Researcher: The surface in question is a largely helical face of bacterial ribosome-binding factor A, with neighbouring loops and a little strand, covered by an antibody Fv.

Target: MAIQRTDRLNSLLKEVISEVIRRDVRNPYVTELVTVTRVQISRDLRYAKVFISIIGSEQAKVETIEALNSAAGFIAVNASQKVVMRYFPELNFKLDDSVDKHMRIEELLGKITKERESRQGDNSDQLEQEP

Starting Fv: VH: QVQLVQSGAEVKKPGASVKVSCKASGYWITTYFINWMRQAPGQGLEWMGWILLALEMKKYADKFQGRVTFTLDTSISTAYMELSRLRSDDTAVYYCARPGKGGFDGLGYWGQGTLVTVSS VL: DVVMTQSPLSLPVTLGQPASISCRSSQSLLDERGNNTLHWYLQKPGQSPQLLIYKASNRFSGVPDRFSGSGSGTDFTLKISRVEAEDVGVYYCMQNLQGPYTFGQGTKLEIK

Predicted starting complex, target first:
């Protein structure tokens, strides 16, 4: 099926694109802060969206995505040497903020749980706390 | 409007170092490759390398490895090329340049050049 | 290193006539996407280089349509359909498929 073929190709592209980014970035703190989370290749195999999780400020996220897109040709050429494809897709990097949303939700749930334990009863909302 | 403005001409003695600046406006200097080239008097262009600071990527041409360093000061949107242990054959106009879009789309924006003269 | 060879090195042209510059690389400049990583620059007298054509055939923003690029692999041509006085200068081809990035020797275009 076309869906199964693109799923395998998406996984392969994720691996090789991640390797190119990691190989060309020499700072361990940067490699820990930037992660390729998924790849979505188009049905005609000519384009691929590459989703990136970035730990940092909102400005750092915007700068990193812009830098990755400005380097998309460089990354594509280097990644294409690691796979057997007739033509390597054009890459478009996008922010994946699902990890940050998940972590924020967990922080909110932790604050709610802590608020419930400290209040014990009526809806008196003098709950303070900041972790 | 993307613009690259370089520091002024310099005269150096052999064995010294030179640090050429390239101030960017109209974009975030950290997000595009900054390429460095030089052109000896009456000769063609020679690529020295590039830096892309947002991804902490650098590449130096083998000929200059160990003598050249690329840095940026993001607070003043300025890139630097420092060339050490200067020789008379390092006399050249030095250029910074940035690609039009992707790193393989050609160098769309150039600084005006910085003449470095190395003489005894 | 990829060697870029231009011809001619000197090109006197009558105003209003066509001009053609050849660039040959020592190896293919096709990338894995099928793009030619070959670019053309003009350095006018006393100026820094300016991009004319990128990826063999694409005109950069603001470049007149009298400039065109063609070729693939190892053989490339820059054409000017009708030379104007402002076209005087040195033309360079450049490859950036493989480091070190390299330039041709230059072709000096002059009005005769």
């Amino acid at each position: 099926m076309a869906i199964q073929r693109t799923d395998r190709l998406n996984s392969l592209l994720k691996e090789v694109i991640s390797e190119v980014i990691r190989r060309d970035v020499r700072n361990p703190y940067v490699t820990e802060l930037v992660t390729v989370t998924r790849v979505q290749i188009s049905r005609d195999l000519r384009y691929a969206k590459v989703f990136i999780s970035i730990i940092g400020s909102e400005q750092a996220k915007v700068e990193t995505i812009e830098a990755l897109n400005s380097a998309a040709g460089f990354i594509a050429v280097n990644a294409s040497q690691k796979v057997v494809m007739r033509y390597f897709p054009e890459l478009n990097f996008k922010l994946d903020d699902s990890v940050d949303k998940h972590m924020r939700i967990e922080e909110l749930l932790g604050k709610i749980t802590k608020e419930r334990e400290s209040r014990q009863g009526d809806n008196s909302d003098q709950l303070e706390q900041e972790p | 409007q993307v613009q690259l403005v370089q520091s002024g001409a310099e005269v150096k003695k052999p064995g010294a170092s030179v640090k050429v600046s390239c101030k960017a406006s109209g974009y975030w200097i950290t997000t595009y490759f900054i390429n460095w080239m030089r052109q000896a008097p009456g000769q063609g262009l020679e690529w020295m390398g590039w830096i892309l600071l947002a991804l902490e990527m650098k590449k130096y041409a083998d000929k200059f490895q160990g003598r050249v360093t690329f840095t940026l000061d993001t607070s003043i949107s300025t890139a630097y090329m420092e060339l050490s242990r200067l020789r008379s054959d390092d006399t050249a106009v030095y250029y910074c340049a940035r690609p039009g879009k992707g790193g393989f789309d050609g160098l769309g924006y150039w600084g005006q050049g910085t003449l470095v003269t190395v003489s005894s | 290193d990829v060697v870029m060879t231009q011809s001619p090195l000197s090109l006197p042209v009558t105003l209003g006539q066509p001009a053609s510059i050849s660039c040959r690389s020592s190896q293919s400049l096709l990338d894995e996407r099928g793009n030619n990583t070959l670019h053309w620059y003009l350095q006018k007298p006393g100026q820094s280089p300016q991009l004319l054509i990128y990826k063999a055939s694409n005109r950069f923003s603001g470049v007149p349509d009298r400039f065109s690029g063609s070729g693939s692999g190892t053989d490339f041509t820059l054409k000017i359909s009708r030379v104007e006085a402002e076209d005087v200068g040195v033309y360079y081809c450049m490859q950036n498929l493989q480091g070190p990035y390299t330039f041709g020797q230059g072709t000096k275009l002059e009005i005769k």

Modeller: All structures and binding effects here are computed, not measured. Antibody residues carry H: or L: for the heavy or light chain, target residues have no prefix, and numbering is sequential along each chain. The heavy chain covers the helical stretch from Val62 to Val77 and the patch around Val25, while the light chain meets Ser80 and Phe88 through Glu90.

Researcher: How does the first trial fare, with H:Tyr32 to Asn in CDR-H1 and L:Arg33 to Glu in CDR-L1?

Modeller: It ranks far worse than the start, which remains the incumbent. Originally H:Tyr32 rests against Glu66 and Ser70, and L:Arg33 forms a salt bridge with Glu90. The variant cannot be placed reliably. Repulsion from Glu90 is plausible, but the two mutations cannot be separated.

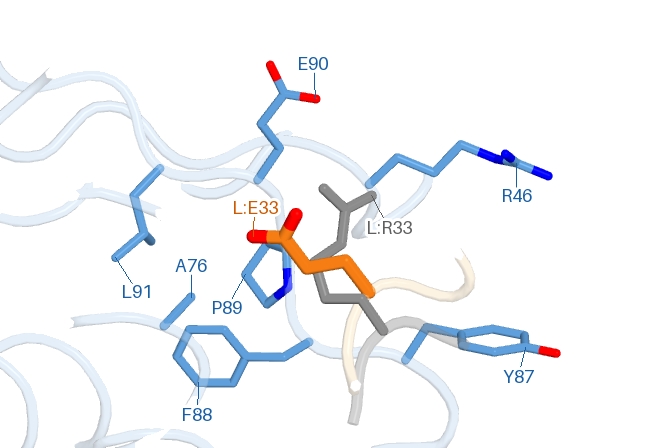
L:Arg33 to Glu near Phe88, Pro89 and Glu90, with the old side chain gray, the new one orange and target residues blue. Throughout, dashed lines are the polar contacts of just the one model drawn; the description keeps to bonds found in a majority of the models.

Researcher: What about L:Glu32 to Ser in CDR-L1?

Modeller: Predicted binding is improved, making this the incumbent. Serine keeps the backbone hydrogen bond with Phe88 and hydrogen bonds to Ser80, which glutamate only leaned against. A short hydroxyl side chain seems to fit better here. Elsewhere, L:Asn35 gains a hydrogen bond to Glu90, and H:Trp28 reaches Gln59.

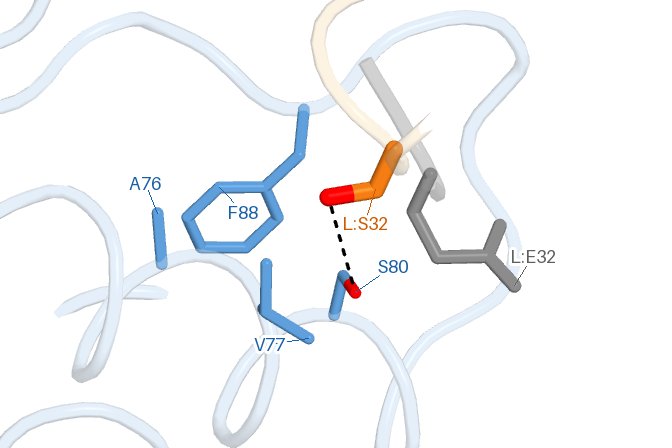
L:Glu32 to Ser beside Val77, Ser80 and Phe88.

Researcher: And H:Leu55 to Thr in CDR-H2, with L:Arg33 to Val?

Modeller: Predicted affinity is much lower. In the incumbent, H:Leu55 covers Ala67 and Leu68, while L:Arg33 lies against Ala76 and Phe88 and pairs with Glu90. Shorter side chains may not reach these partners, though there is no dependable model of the complex to confirm it.

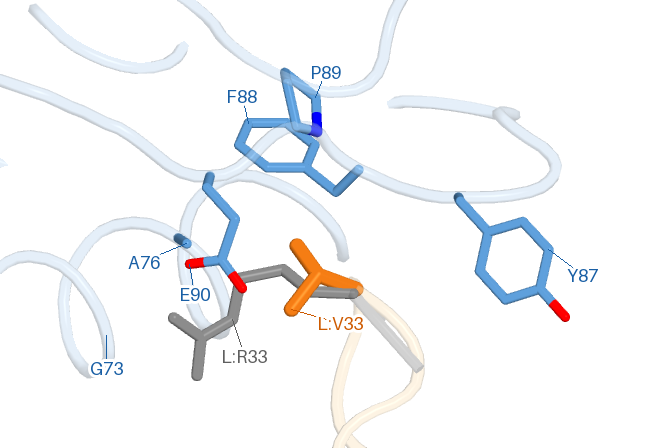
L:Arg33 to Val, laid onto the earlier design's pose, near Ala76, Phe88 and Glu90.

Researcher: What does L:Asn35 to Phe do in CDR-L1?

Modeller: Predicted binding is essentially unchanged, so asparagine stays. The ring rests on Glu90 in place of the hydrogen bond, and L:Arg33 loses its salt bridge. Either the packing compensates, or those polar links contribute little.

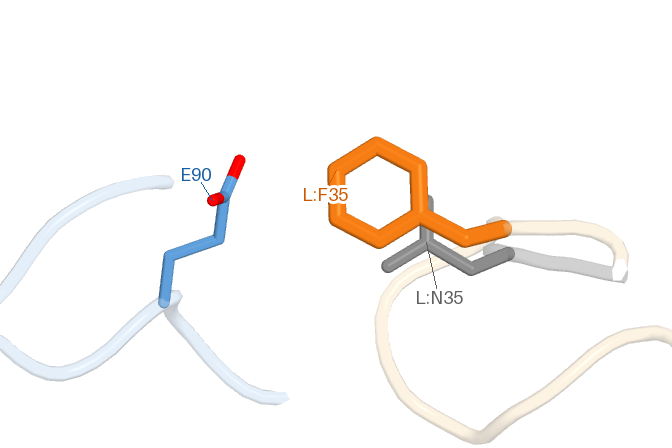
L:Asn35 to Phe next to Glu90.

Researcher: And L:Arg33 to Lys on its own?

Modeller: The modelled interaction gets much weaker. Lysine still touches Glu90, but loses the salt bridge and the contacts with Ala76 and Phe88. The hydrogen bonds from L:Ser32 to Ser80 and L:Asn35 to Glu90 also disappear. Positive charge appears insufficient, and arginine's broad, flat guanidinium group may help seat the whole loop.

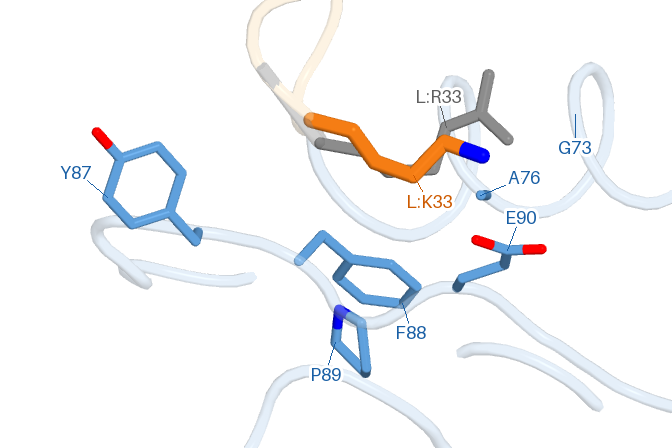
L:Arg33 to Lys among Ala76, Phe88 and Glu90.

Researcher: What happens with H:Trp28 to Lys plus H:Thr31 to Tyr, both in CDR-H1?

Modeller: That trial ranks far worse. The incumbent's tryptophan lies across Gln59, Val62 and Glu63, and its threonine fits against Glu63, Glu66 and Ala67. Tyrosine might crowd the helix, but the variant's placement is too uncertain to blame either mutation.

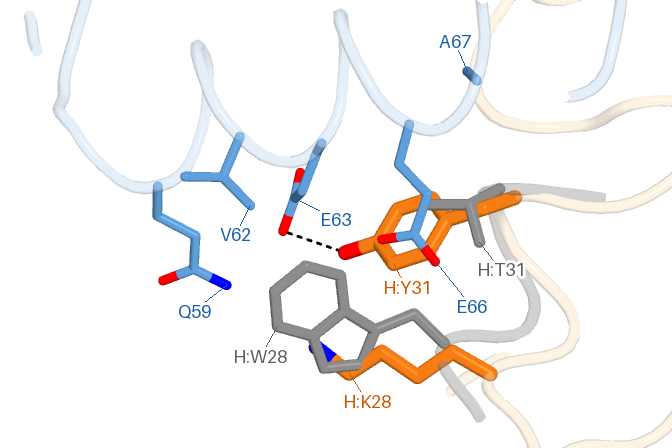
H:Trp28 to Lys and H:Thr31 to Tyr along Val62, Glu63, Glu66 and Ala67.

Researcher: How about H:Leu52 to Tyr in CDR-H2?

Modeller: Predicted binding is sharply reduced. Leucine only grazes Ala67, Ser70 and Ala71, and tyrosine yields no trustworthy bound arrangement. Perhaps the space is too tight for an aromatic ring.

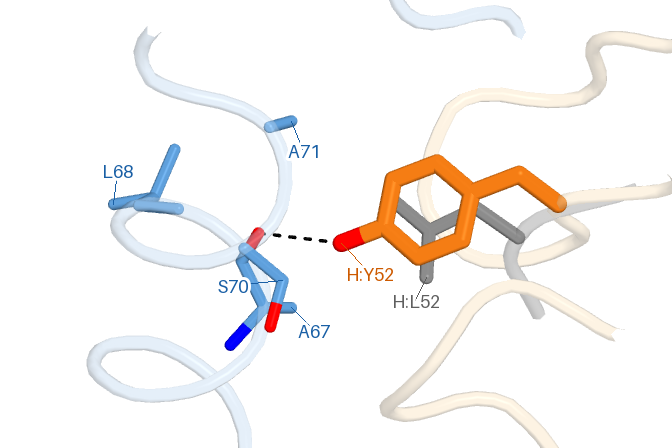
H:Leu52 to Tyr facing Ala67, Ser70 and Ala71.

Researcher: What of H:Trp28 to Arg, together with H:Phe104 to Leu in CDR-H3?

Modeller: Predicted affinity is higher, and both mutations enter the incumbent. Arginine gives up tryptophan's contacts with Gln59 and Val62 but forms salt bridges with Glu63 and Glu66, complementing this acidic patch. H:Phe104 only skims Ser70 and Gly73 in the preceding incumbent, whereas leucine settles against Gly73, Phe74 and Val77. H:Gly102 also gains a backbone hydrogen bond with Gly73. Either mutation, or both, could be responsible.

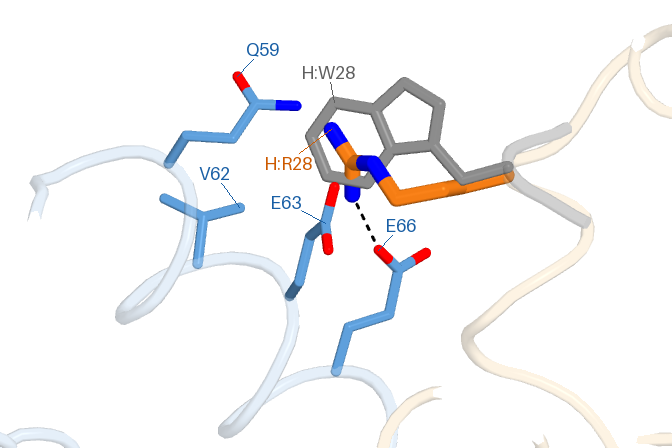
H:Trp28 to Arg near Gln59, Val62, Glu63 and Glu66.

Researcher: How does H:Thr31 to Pro compare?

Modeller: It ranks about level, so threonine stays. Proline keeps the contacts with Glu66 and Ala67 and the backbone hydrogen bond to Ser70. It loses Glu63, and H:Arg28, H:Tyr32 and H:Leu55 shed some packing, apparently at little cost.

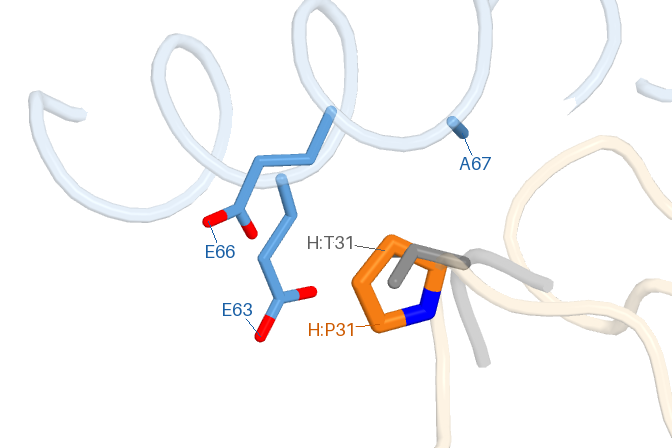
H:Thr31 to Pro beside Glu63, Glu66 and Ala67.

Researcher: And H:Thr31 to Tyr with H:Leu55 to Phe?

Modeller: Here the modelled interaction gets far weaker. Tyrosine hydrogen bonds to Glu63 but leaves Glu66. Phenylalanine keeps leucine's contact with Val25, trades Ala67 and Leu68 for Ala71, and adds a backbone bond with Arg26. Although H:Tyr32 gains a hydrogen bond to Glu66, H:Arg28 loses its salt bridge there, and L:Leu97 comes off Val77. The added bulk may shift the interface more than new bonds can repay.

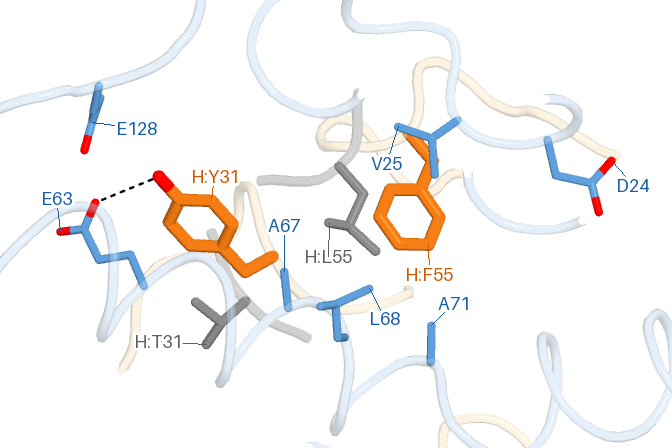
H:Thr31 to Tyr and H:Leu55 to Phe with Val25, Glu63, Ala67, Leu68 and Ala71.

Researcher: What does H:Glu56 to Ile do in CDR-H2?

Modeller: Predicted affinity holds about steady, and the incumbent stands. Isoleucine touches Asn27 as glutamate does and also reaches Val30, without evident benefit.

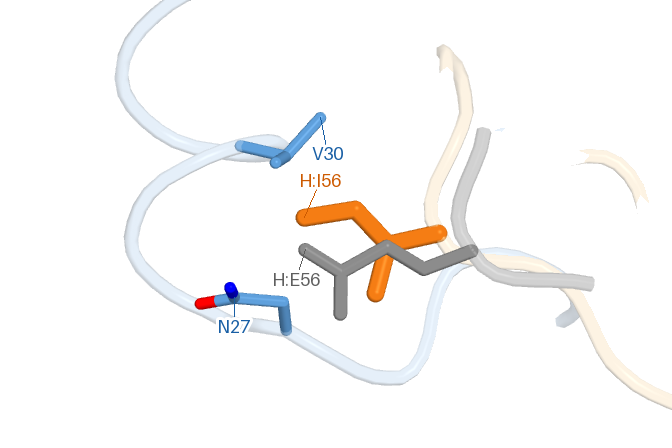
H:Glu56 to Ile near Asn27 and Val30.

Researcher: What about H:Thr31 to Ile with H:Leu55 to Val?

Modeller: Predicted binding is reduced. Isoleucine preserves threonine's contacts, but valine holds only Leu68, losing Val25 and Ala67, and H:Arg28 loses its packing against Glu63. New contacts from H:Leu52 and H:Glu56 do not make up the difference. Valine's shorter reach is a plausible cause, though this trial does not isolate it.

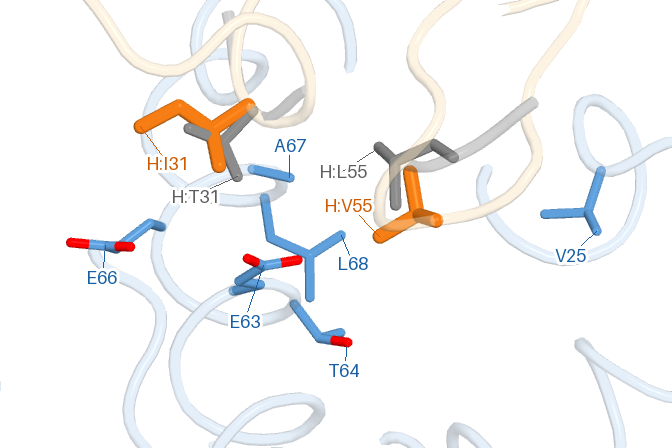
H:Thr31 to Ile and H:Leu55 to Val with Val25, Glu63, Ala67 and Leu68.

Researcher: And H:Glu56 to Gly?

Modeller: The modelled interaction gets stronger, and this becomes the incumbent. Glutamate rests on Asn27, while glycine hardly meets it or Arg26. H:Thr31 gains a hydrogen bond to Glu66, and H:Gly102 loses its bond with Gly73. These contacts do not clearly explain the gain. Since isoleucine also removes the charge without helping, glycine's small size or backbone freedom may be what matters.

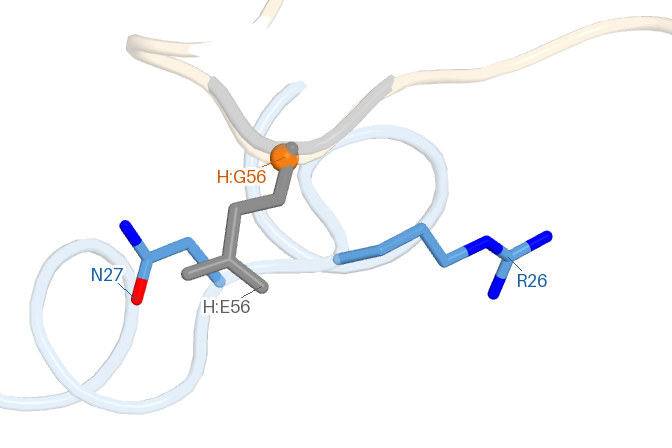
H:Glu56 to Gly beside Arg26 and Asn27.

Researcher: How does H:Thr31 to Val fare?

Modeller: Predicted binding is about the same, so threonine is retained. The similarly shaped valine keeps the packing and the backbone bond to Ser70 but lacks the hydrogen bond to Glu66, suggesting that the hydroxyl adds little.

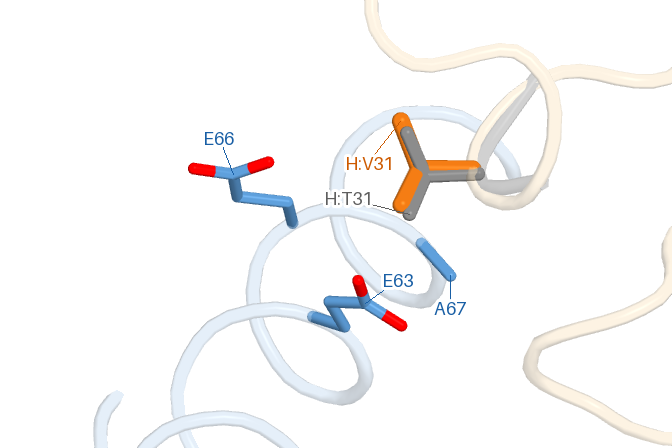
H:Thr31 to Val against Glu63, Glu66 and Ala67.

Researcher: Which design ranks best overall?

Modeller: The one combining L:Glu32 to Ser, H:Trp28 to Arg, H:Phe104 to Leu and H:Glu56 to Gly. It ranks far better than the start, and its interface is confidently predicted.

Its sequence: VH: QVQLVQSGAEVKKPGASVKVSCKASGYRITTYFINWMRQAPGQGLEWMGWILLALGMKKYADKFQGRVTFTLDTSISTAYMELSRLRSDDTAVYYCARPGKGGLDGLGYWGQGTLVTVSS VL: DVVMTQSPLSLPVTLGQPASISCRSSQSLLDSRGNNTLHWYLQKPGQSPQLLIYKASNRFSGVPDRFSGSGSGTDFTLKISRVEAEDVGVYYCMQNLQGPYTFGQGTKLEIK

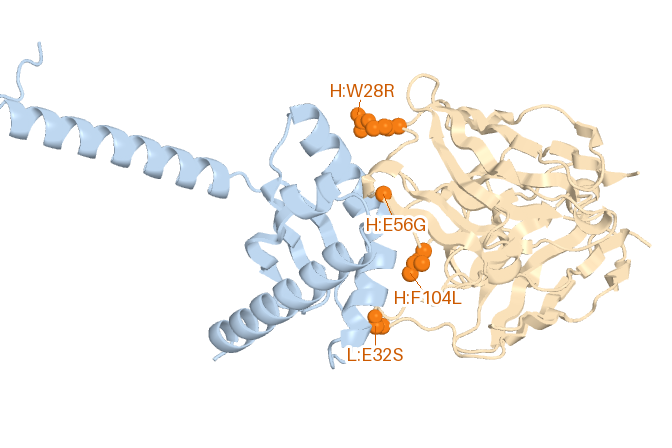
The whole final complex, with the target pale blue, the binder pale orange and side chains that differ from the start as orange spheres.

Researcher: So what does this target want from a binder?

Modeller: The predictions favor a hydrophobic centre flanked by arginines. H:Phe33, H:Trp50 and H:Met57 surround Phe74, H:Leu55 spans Val25, Ala67 and Leu68, and backbone hydrogen bonds hold Ser70. H:Arg28 by Glu63 and Glu66 and H:Leu104 against Gly73 and Val77 are favored as a pair. On the light chain, the preference is for a small hydroxyl at L:32 facing Ser80, and specifically arginine at L:33 by Ala76 and Glu90. Glycine is preferred at H:56, while H:31 accepts compact threonine, valine or proline.

The predictions argue against replacing L:Arg33, even with lysine, and against tyrosine at H:52. Tyrosine at H:31 and replacements of H:Leu55 or H:Tyr32 also look unfavorable, though that evidence comes only from paired mutations.